Mutating a minibinder against a Roseateles PqqD family chaperone

The target is an HPr-rel-A system PqqD family peptide chaperone from Roseateles, possibly one domain of it.

Target sequence: MVPLDDGSGGLSRWFSLRPKRLIWKSYDDGCVFFDLDSAETRLVSPLGHFLLEHLSRHLGGLLGADLVLRVHEEEPEVPMPECQAEVREALEALLAAGLLTSEPCAS

Starting 80-residue binder: GEYERPFRVRLIESKPDPSGDVISFKFEVESDDPEIQFYATLAALEEILRRDPKARRFRGLYEKMRDDVEDYLKRLERRQ

Co-folded model of the target and the binder:
């Protein structure tokens, strides 16, 4: 058990896209999904869209901490702890919506 | 006749998550066609976001939604 991951909120985990049956539109600053199985429409924030876009280019997944670094590069004026919290919350929201899957980093 | 919007759609439920990064909506749409369902919900969502004073960060998004709905309606006209 690695103690660093108890306060990270999953940033020590791999995240990857979960296969889903969707109709969707991507915009520069967000996206909308219609889930063909649940009949729900989801509006995803600009941060959520950015994370999904990066994960779509890395189908094997990305570490949560690496996603934080990529977000921080786009908004370096935001302090790192704040960026970490925002990314953690967005990843949890995407997981809860069933758009991602997550695995522990440590074997 | 009775619709100014292209579709009959009604919001049943919305479920924001605490961070606001994923907001889920359930709409009732009078169609079984998934493409029509999608664009109907997109049209309704555009109106919701346009009217919400706290949706400033989504301003560009709902304008693009409106454009997509208009383009879809033009495609439907050409199918006939």
């Amino acid at each position: 058990m690695v103690p660093l991951d108890d306060g990270s909120g999953g940033l020590s985990r791999w995240f990857s896209l979960r296969p889903k049956r969707l109709i969707w539109k991507s915009y520069d600053d967000g996206c909308v999904f219609f889930d063909l199985d649940s009949a729900e429409t989801r509006l995803v924030s600009p941060l959520g869209h950015f994370l999904l876009e990066h994960l779509s280019r890395h189908l094997g997944g990305l570490l949560g901490a690496d996603l934080v670094l990529r977000v921080h590069e786009e908004e370096p004026e935001v302090p790192m702890p704040e960026c970490q919290a925002e990314v953690r919350e967005a990843l949890e929201a995407l997981l809860a919506a069933g758009l991602l899957t997550s695995e522990p980093c440590a074997s | 006749g009775e619709y100014e919007r292209p579709f009959r759609v009604r919001l049943i439920e919305s479920k924001p998550d605490p961070s606001g990064d994923v907001i889920s909506f359930k709409f009732e749409v009078e169609s079984d066609d998934p493409e029509i369902q999608f664009y109907a919900t997109l049209a309704a969502l555009e109106e919701i976001l346009r009217r919400d004073p706290k949706a400033r960060r989504f301003r560009g998004l709902y304008e693009k939604m409106r454009d997509d709905v208009e383009d879809y309606l033009k495609r439907l006209e050409r199918r006939q």

The target's site comprises strands bearing K25, Y27, F34 and E40 to V44, nearby loops, and a helical patch around A93. Every structure and outcome here is computed, not measured. Mutations are always in the binder, and the parent is the best design so far.

Trial 1. F38Y, L45Y, K64V and D68Q plainly weaken predicted binding. In the binder's helices, Y38 adds a hydrogen bond to target Y27, Y45 shifts from target V32 to L43, and Q68 still bonds to target Y27. V64 loses the lysine's salt bridges to target D28 and D29. Binder L49 also leaves target L43, so the larger Y45 may be displacing it.

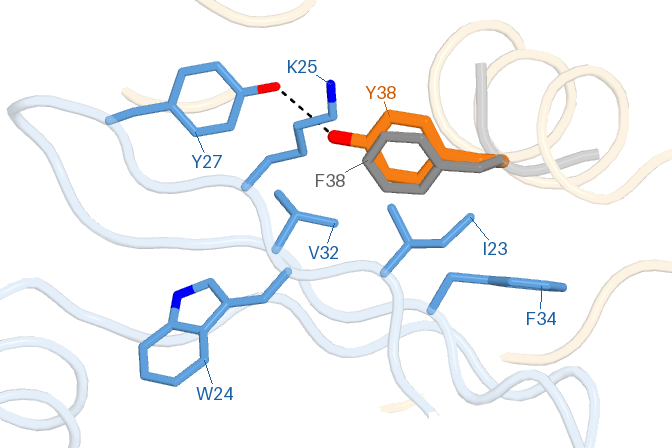
F38Y near target K25, Y27 and F34, with the old side chain gray, the new one orange and target residues blue. Here and below, any dashes link polar atoms that lie close in one sampled model; the description keeps to bonds found in a majority of the models.

Trial 2. With D17M, L42Q, L61F and K64Q, the variant is predicted to bind less strongly than the parent. Loop residue M17 moves from target A93 to A96 and A97. F61 spreads beyond target Y27, and Q64 replaces salt bridges with hydrogen bonds to target D28. Q42 gives up nonpolar contact with target V32 for a hydrogen bond to Y27, possibly a poor exchange.

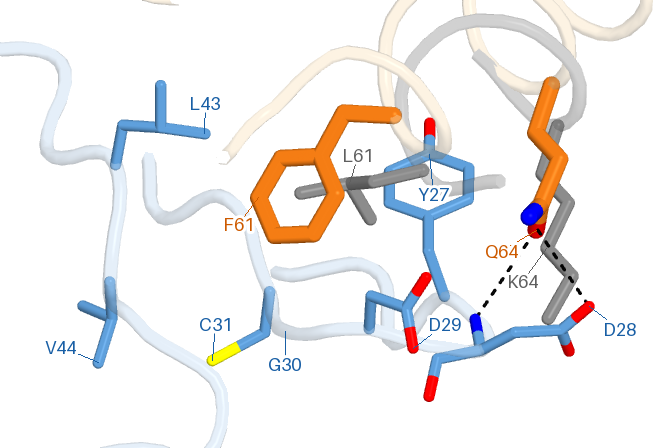
L61F and K64Q near target Y27, D28 and D29.

Trial 3. D21Y, I23R, S24A and F38L. Predicted verdict: a large loss. Binder Y21 reaches target L47 and E89 but loses the aspartate's side-chain bond to S45. On the binder's second strand, R23 keeps backbone pairing with target L43 without packing against it, and A24 remains marginal. L38 all but abandons target I23, K25 and F34. Leaving that patch uncovered and placing a charge beside a leucine may both cost.

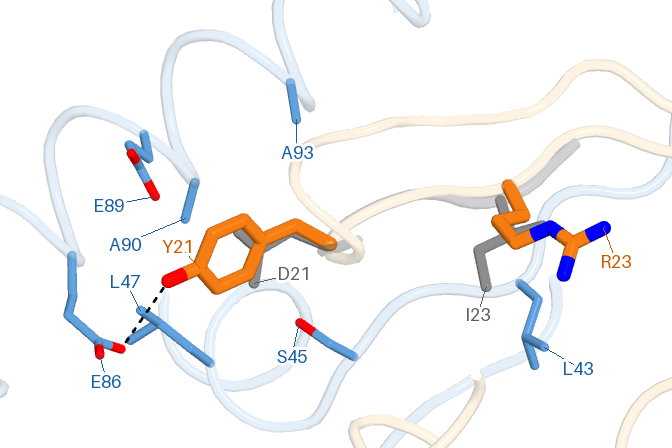
D21Y and I23R near target L43, S45 and L47.

Trial 4. For E35A with D68E, predicted affinity is lower than the parent's. Binder position 35 loses a faint touch on target I23. The longer E68 keeps the bond to target Y27 and adds a salt bridge to K25, while binder M65 slips off Y27. The new charge pair is evidently not enough.

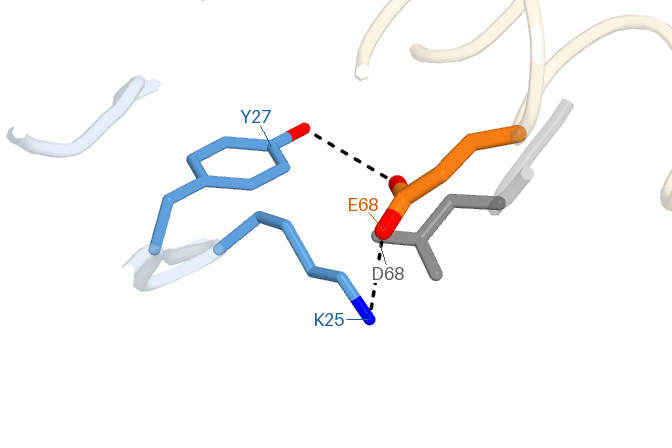
D68E near target K25 and Y27.

Trial 5. I23V, P34A, F38V and K64Y leave predicted binding about unchanged, and the parent stays. V23 retains only backbone pairing with target L43, A34 mostly withdraws from target L36, and Y64 hydrogen-bonds to target D28 in place of the salt bridges. V38 still covers target I23 and F34, while binder Y39 and L42 take over K25, which may offset the smaller side chains.

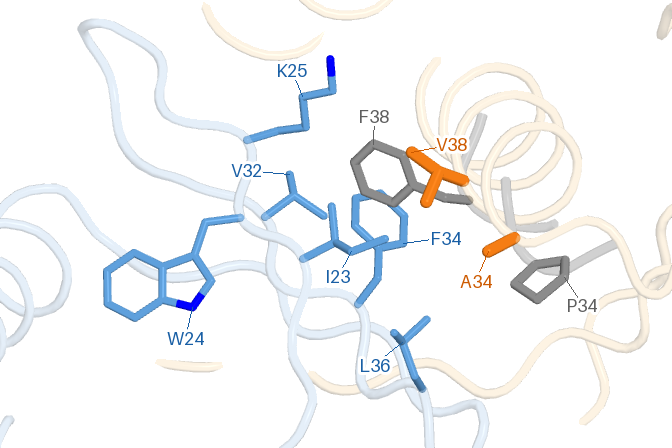
F38V and P34A near target I23, F34 and L36.

Trial 6. With S24I and F58Y, the variant is predicted to bind more strongly and becomes the parent. On the second strand, serine only grazed target T41 and R42, whereas I24 rests against E40 and A97. Y58, in the second helix, loses steady contact with target L43. The added packing by a branched, strand-favoring residue is the likelier benefit, though neither mutation is tested alone.

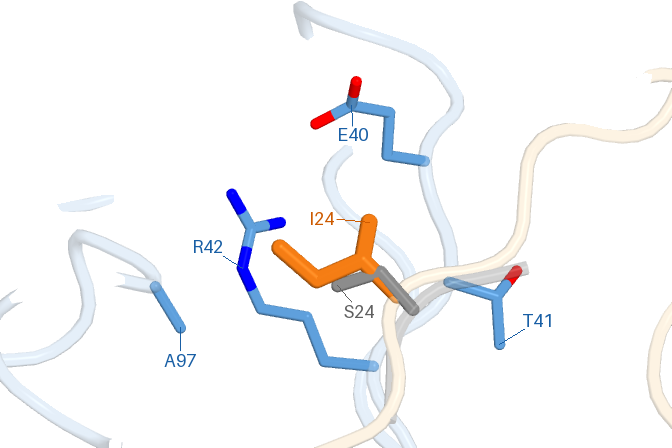
S24I near target E40, R42 and A97.

Trial 7. L45I and M65I. Predicted verdict: a gain, and both are carried forward. I45 shifts from target V32 to T41, I65 keeps the methionine's contact with target Y27, and binder L61 now also reaches target D29. Both positions stay nonpolar, so a subtly better fit of the two helices is plausible.

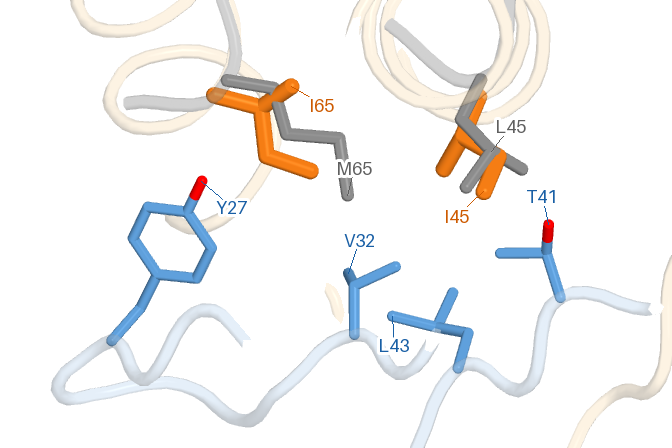
L45I and M65I near target Y27, V32 and T41.

Trial 8. Seemingly, Q37D with R57N has lower modelled affinity than the parent. Binder D37 still lies against target F34, and N57 loses a slight contact with target S45 and P46. Binder Y58, which touches target L43 in this parent, comes away. A carboxylate may suit the aromatic neighbor less well than an amide.

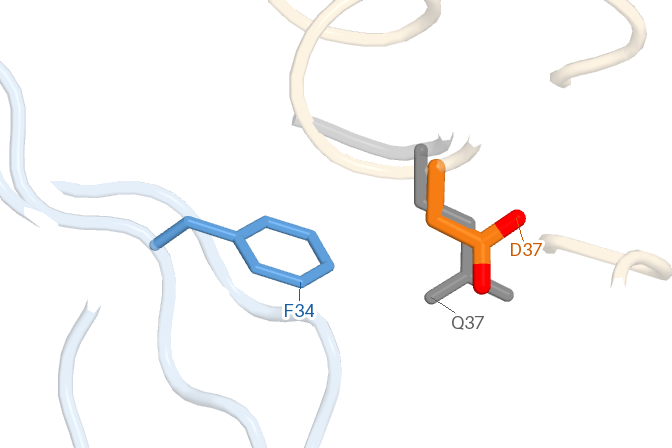
Q37D beside target F34.

Trial 9. P34N and L61I weaken predicted binding. Binder N34 still meets target L36, and I61 keeps target Y27 and D29 while adding G30. The contacts do not explain the decline.

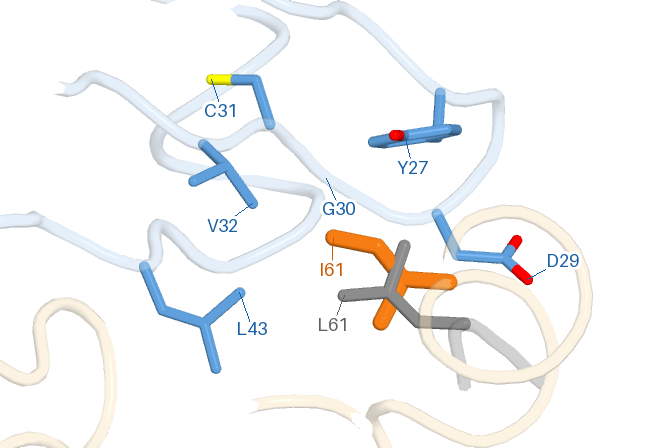
L61I near target Y27, D29 and G30.

Trial 10. The F38Y and I45G variant is expected to bind less strongly than the parent. Y38 stays on target I23, K25 and F34, trading W24 for V32. G45 has no side chain to meet target T41, and glycine may loosen the first helix. Binder D17 and I23 also lose packing, and a new salt bridge from binder K15 to target E40 does not compensate.

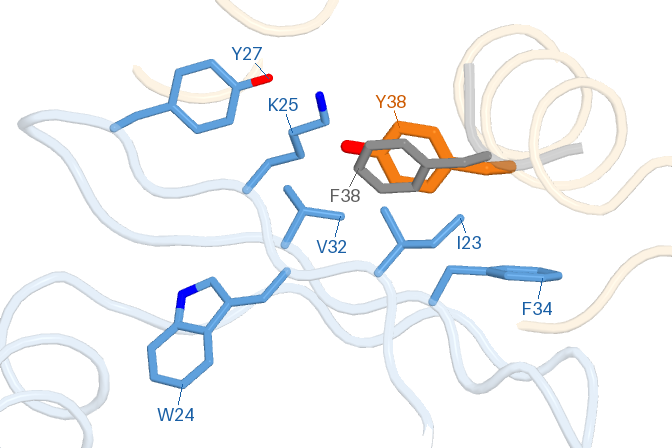
F38Y near target W24, V32 and F34.

Trial 11. V22A and L42Y. Predicted verdict: a large loss, with no reliable bound arrangement to inspect. In the parent, V22 sits against target A93 and L94, and L42 against target V32. Shrinking one nonpolar contact while enlarging the other may spoil the fit.

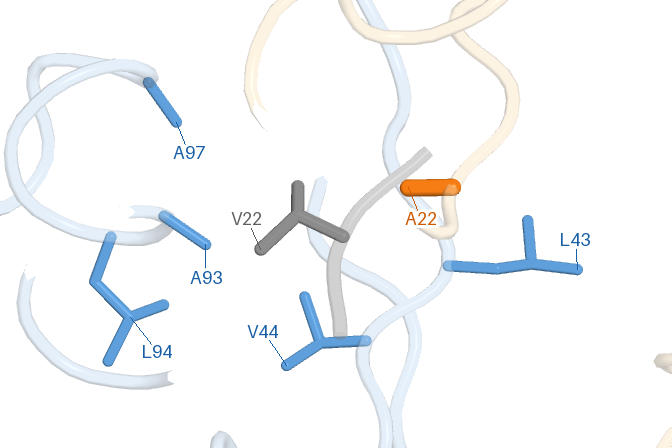
V22A near target A93, L94 and A97.

Trial 12. For S19Y, D21Y, I24Y and K64H, computed affinity falls below the parent's. In the binder's loop, Y19 gains a hydrogen bond to target E92, and Y21 reaches target L47 but again lacks the aspartate's side-chain bond to S45. Y24 bonds to target E40 but leaves A97. H64 keeps target Y27 without the salt bridges. The new aromatic contacts apparently fail to replace what is lost.

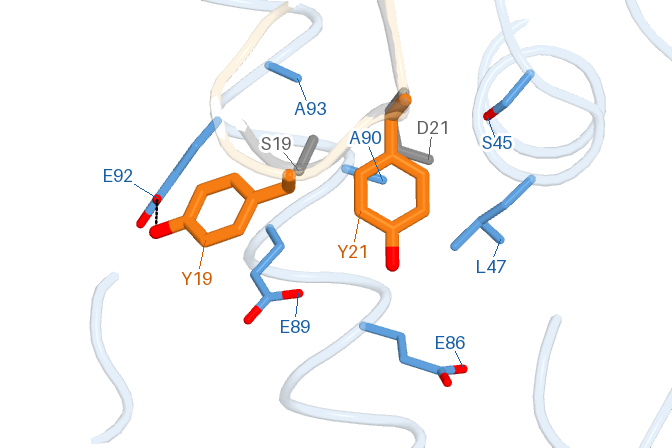
D21Y and S19Y near target S45, E89 and E92.

Trial 13. L49A and D68Q greatly weaken predicted binding. A49, in the first helix, no longer reaches target L43. Q68 keeps the bond to target Y27 but, being neutral, loses the salt bridge that D68 makes with K25 in this parent. Either the lost nonpolar cover or the lost charge could matter.

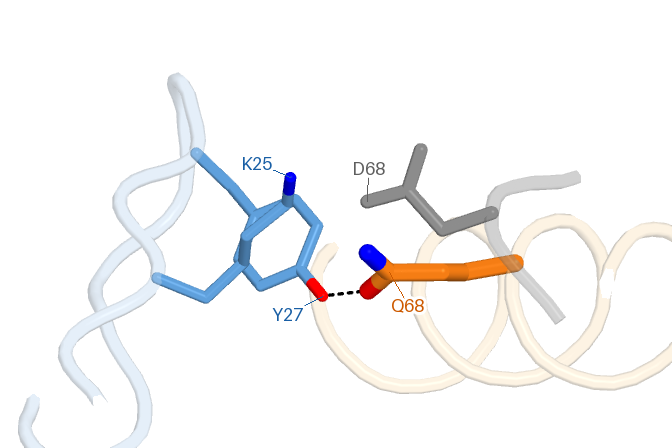
D68Q near target K25 and Y27.

Trial 14. With K15R, I23V, K26L and K64Q, the variant is predicted to bind more strongly and becomes the parent. On the first strand, R15 forms a salt bridge to target E40 where lysine had no steady contact. V23 keeps only backbone pairing with target L43, and L26 brushes target S38 to E40. Q64 exchanges salt bridges for hydrogen bonds to the side chain and backbone of target D28. I23V and K64Q appeared earlier in variants that did not improve, so R15 is a tempting but unproven explanation.

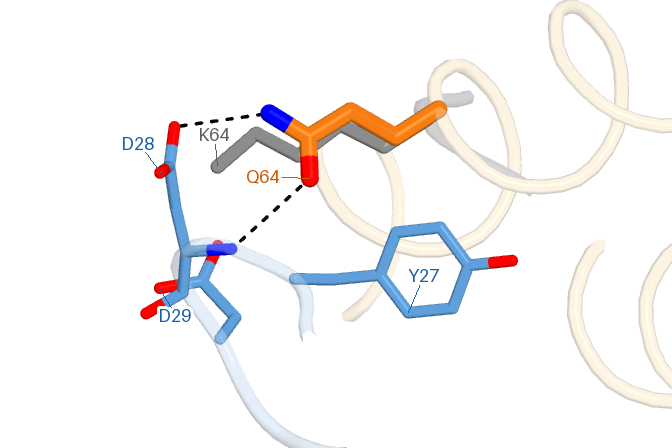
K64Q near target Y27, D28 and D29.

Trial 15. V22I and V23Y. Predicted verdict: a large loss. I22 gains target R42, V44 and A97 but leaves L94. Y23 adds packing against target L43, while binder F38 loses target W24. Contacts multiply, yet the extra bulk may strain the paired strands.

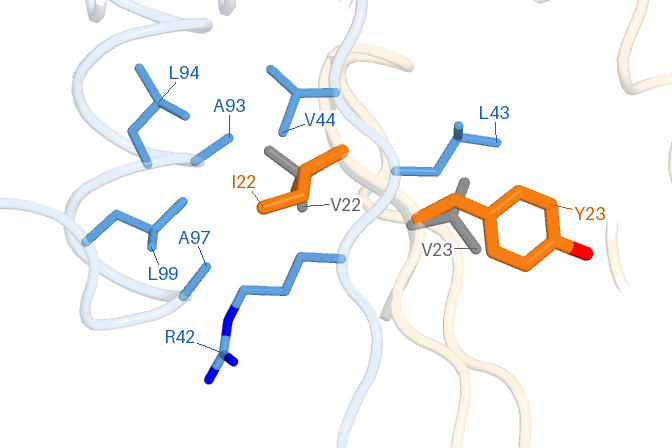
V22I and V23Y near target L43, V44 and L94.

Trial 16. For S19D, L26I, F38M and D68Y, expected affinity is far below the parent's, and the complex cannot be modelled with confidence. Binder S19 and L26 were peripheral, but F38 covered target I23 to K25 and F34, and D68 engaged target K25 and Y27. Disturbing both helices' contacts together is a plausible cause.

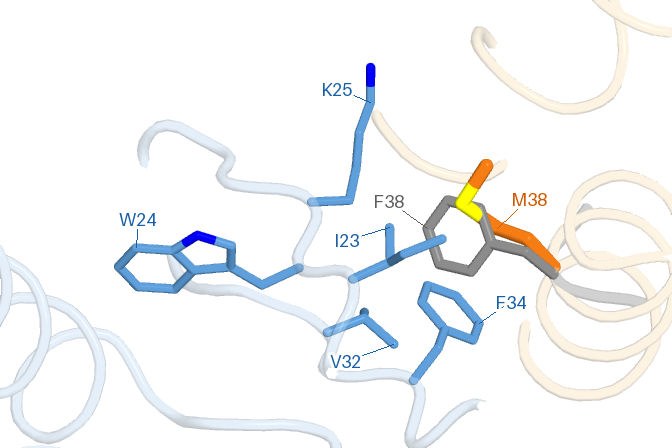
F38M near target I23, K25 and F34.

The best design comes from trial 14 and carries K15R, I23V, S24I, K26L, L45I, F58Y, K64Q and M65I. It is predicted to bind far better than the start, with a confidently modelled interface.

Final sequence: GEYERPFRVRLIESRPDPSGDVVIFLFEVESDDPEIQFYATLAAIEEILRRDPKARRYRGLYEQIRDDVEDYLKRLERRQ

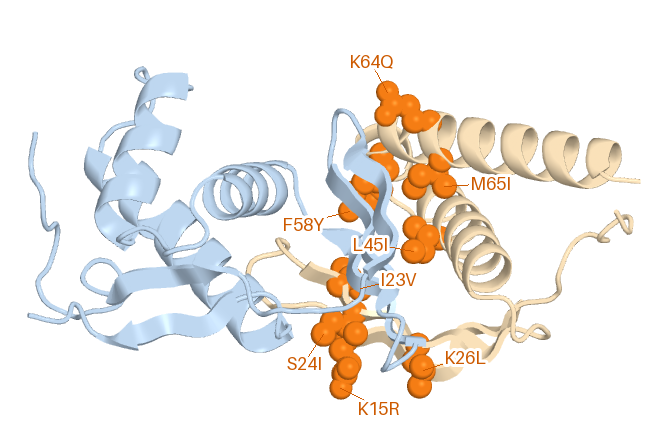
The final complex, with the target pale blue, the binder pale orange and side chains that differ from the start as orange spheres.

The predictions favor a binder strand whose positions 21, 23 and 25 pair through the backbone with target S45, L43 and T41. They favor D21 bonding to target S45, valine at 22 against target A93 and L94, and compact branched residues at 23 and 24. Arginine at 15 can pair with target E40.

In the first helix, they favor nonpolar cover: F38 over target I23 to K25 and F34, L42 on target V32, I45, and L49 on target L43. In the second, L61, I65 and D68 surround target Y27, with D68 also pairing with K25. Position 64 needs no positive charge, since glutamine can bond to target D28.

They disfavor tyrosine at binder positions 21, 23 and 24, arginine at 23, stripping the side chains at 22, 45 or 49, and replacing L42 or D68. Every trial changes several residues, so these preferences are inferences from combinations, and more contacts alone do not mean stronger predicted binding.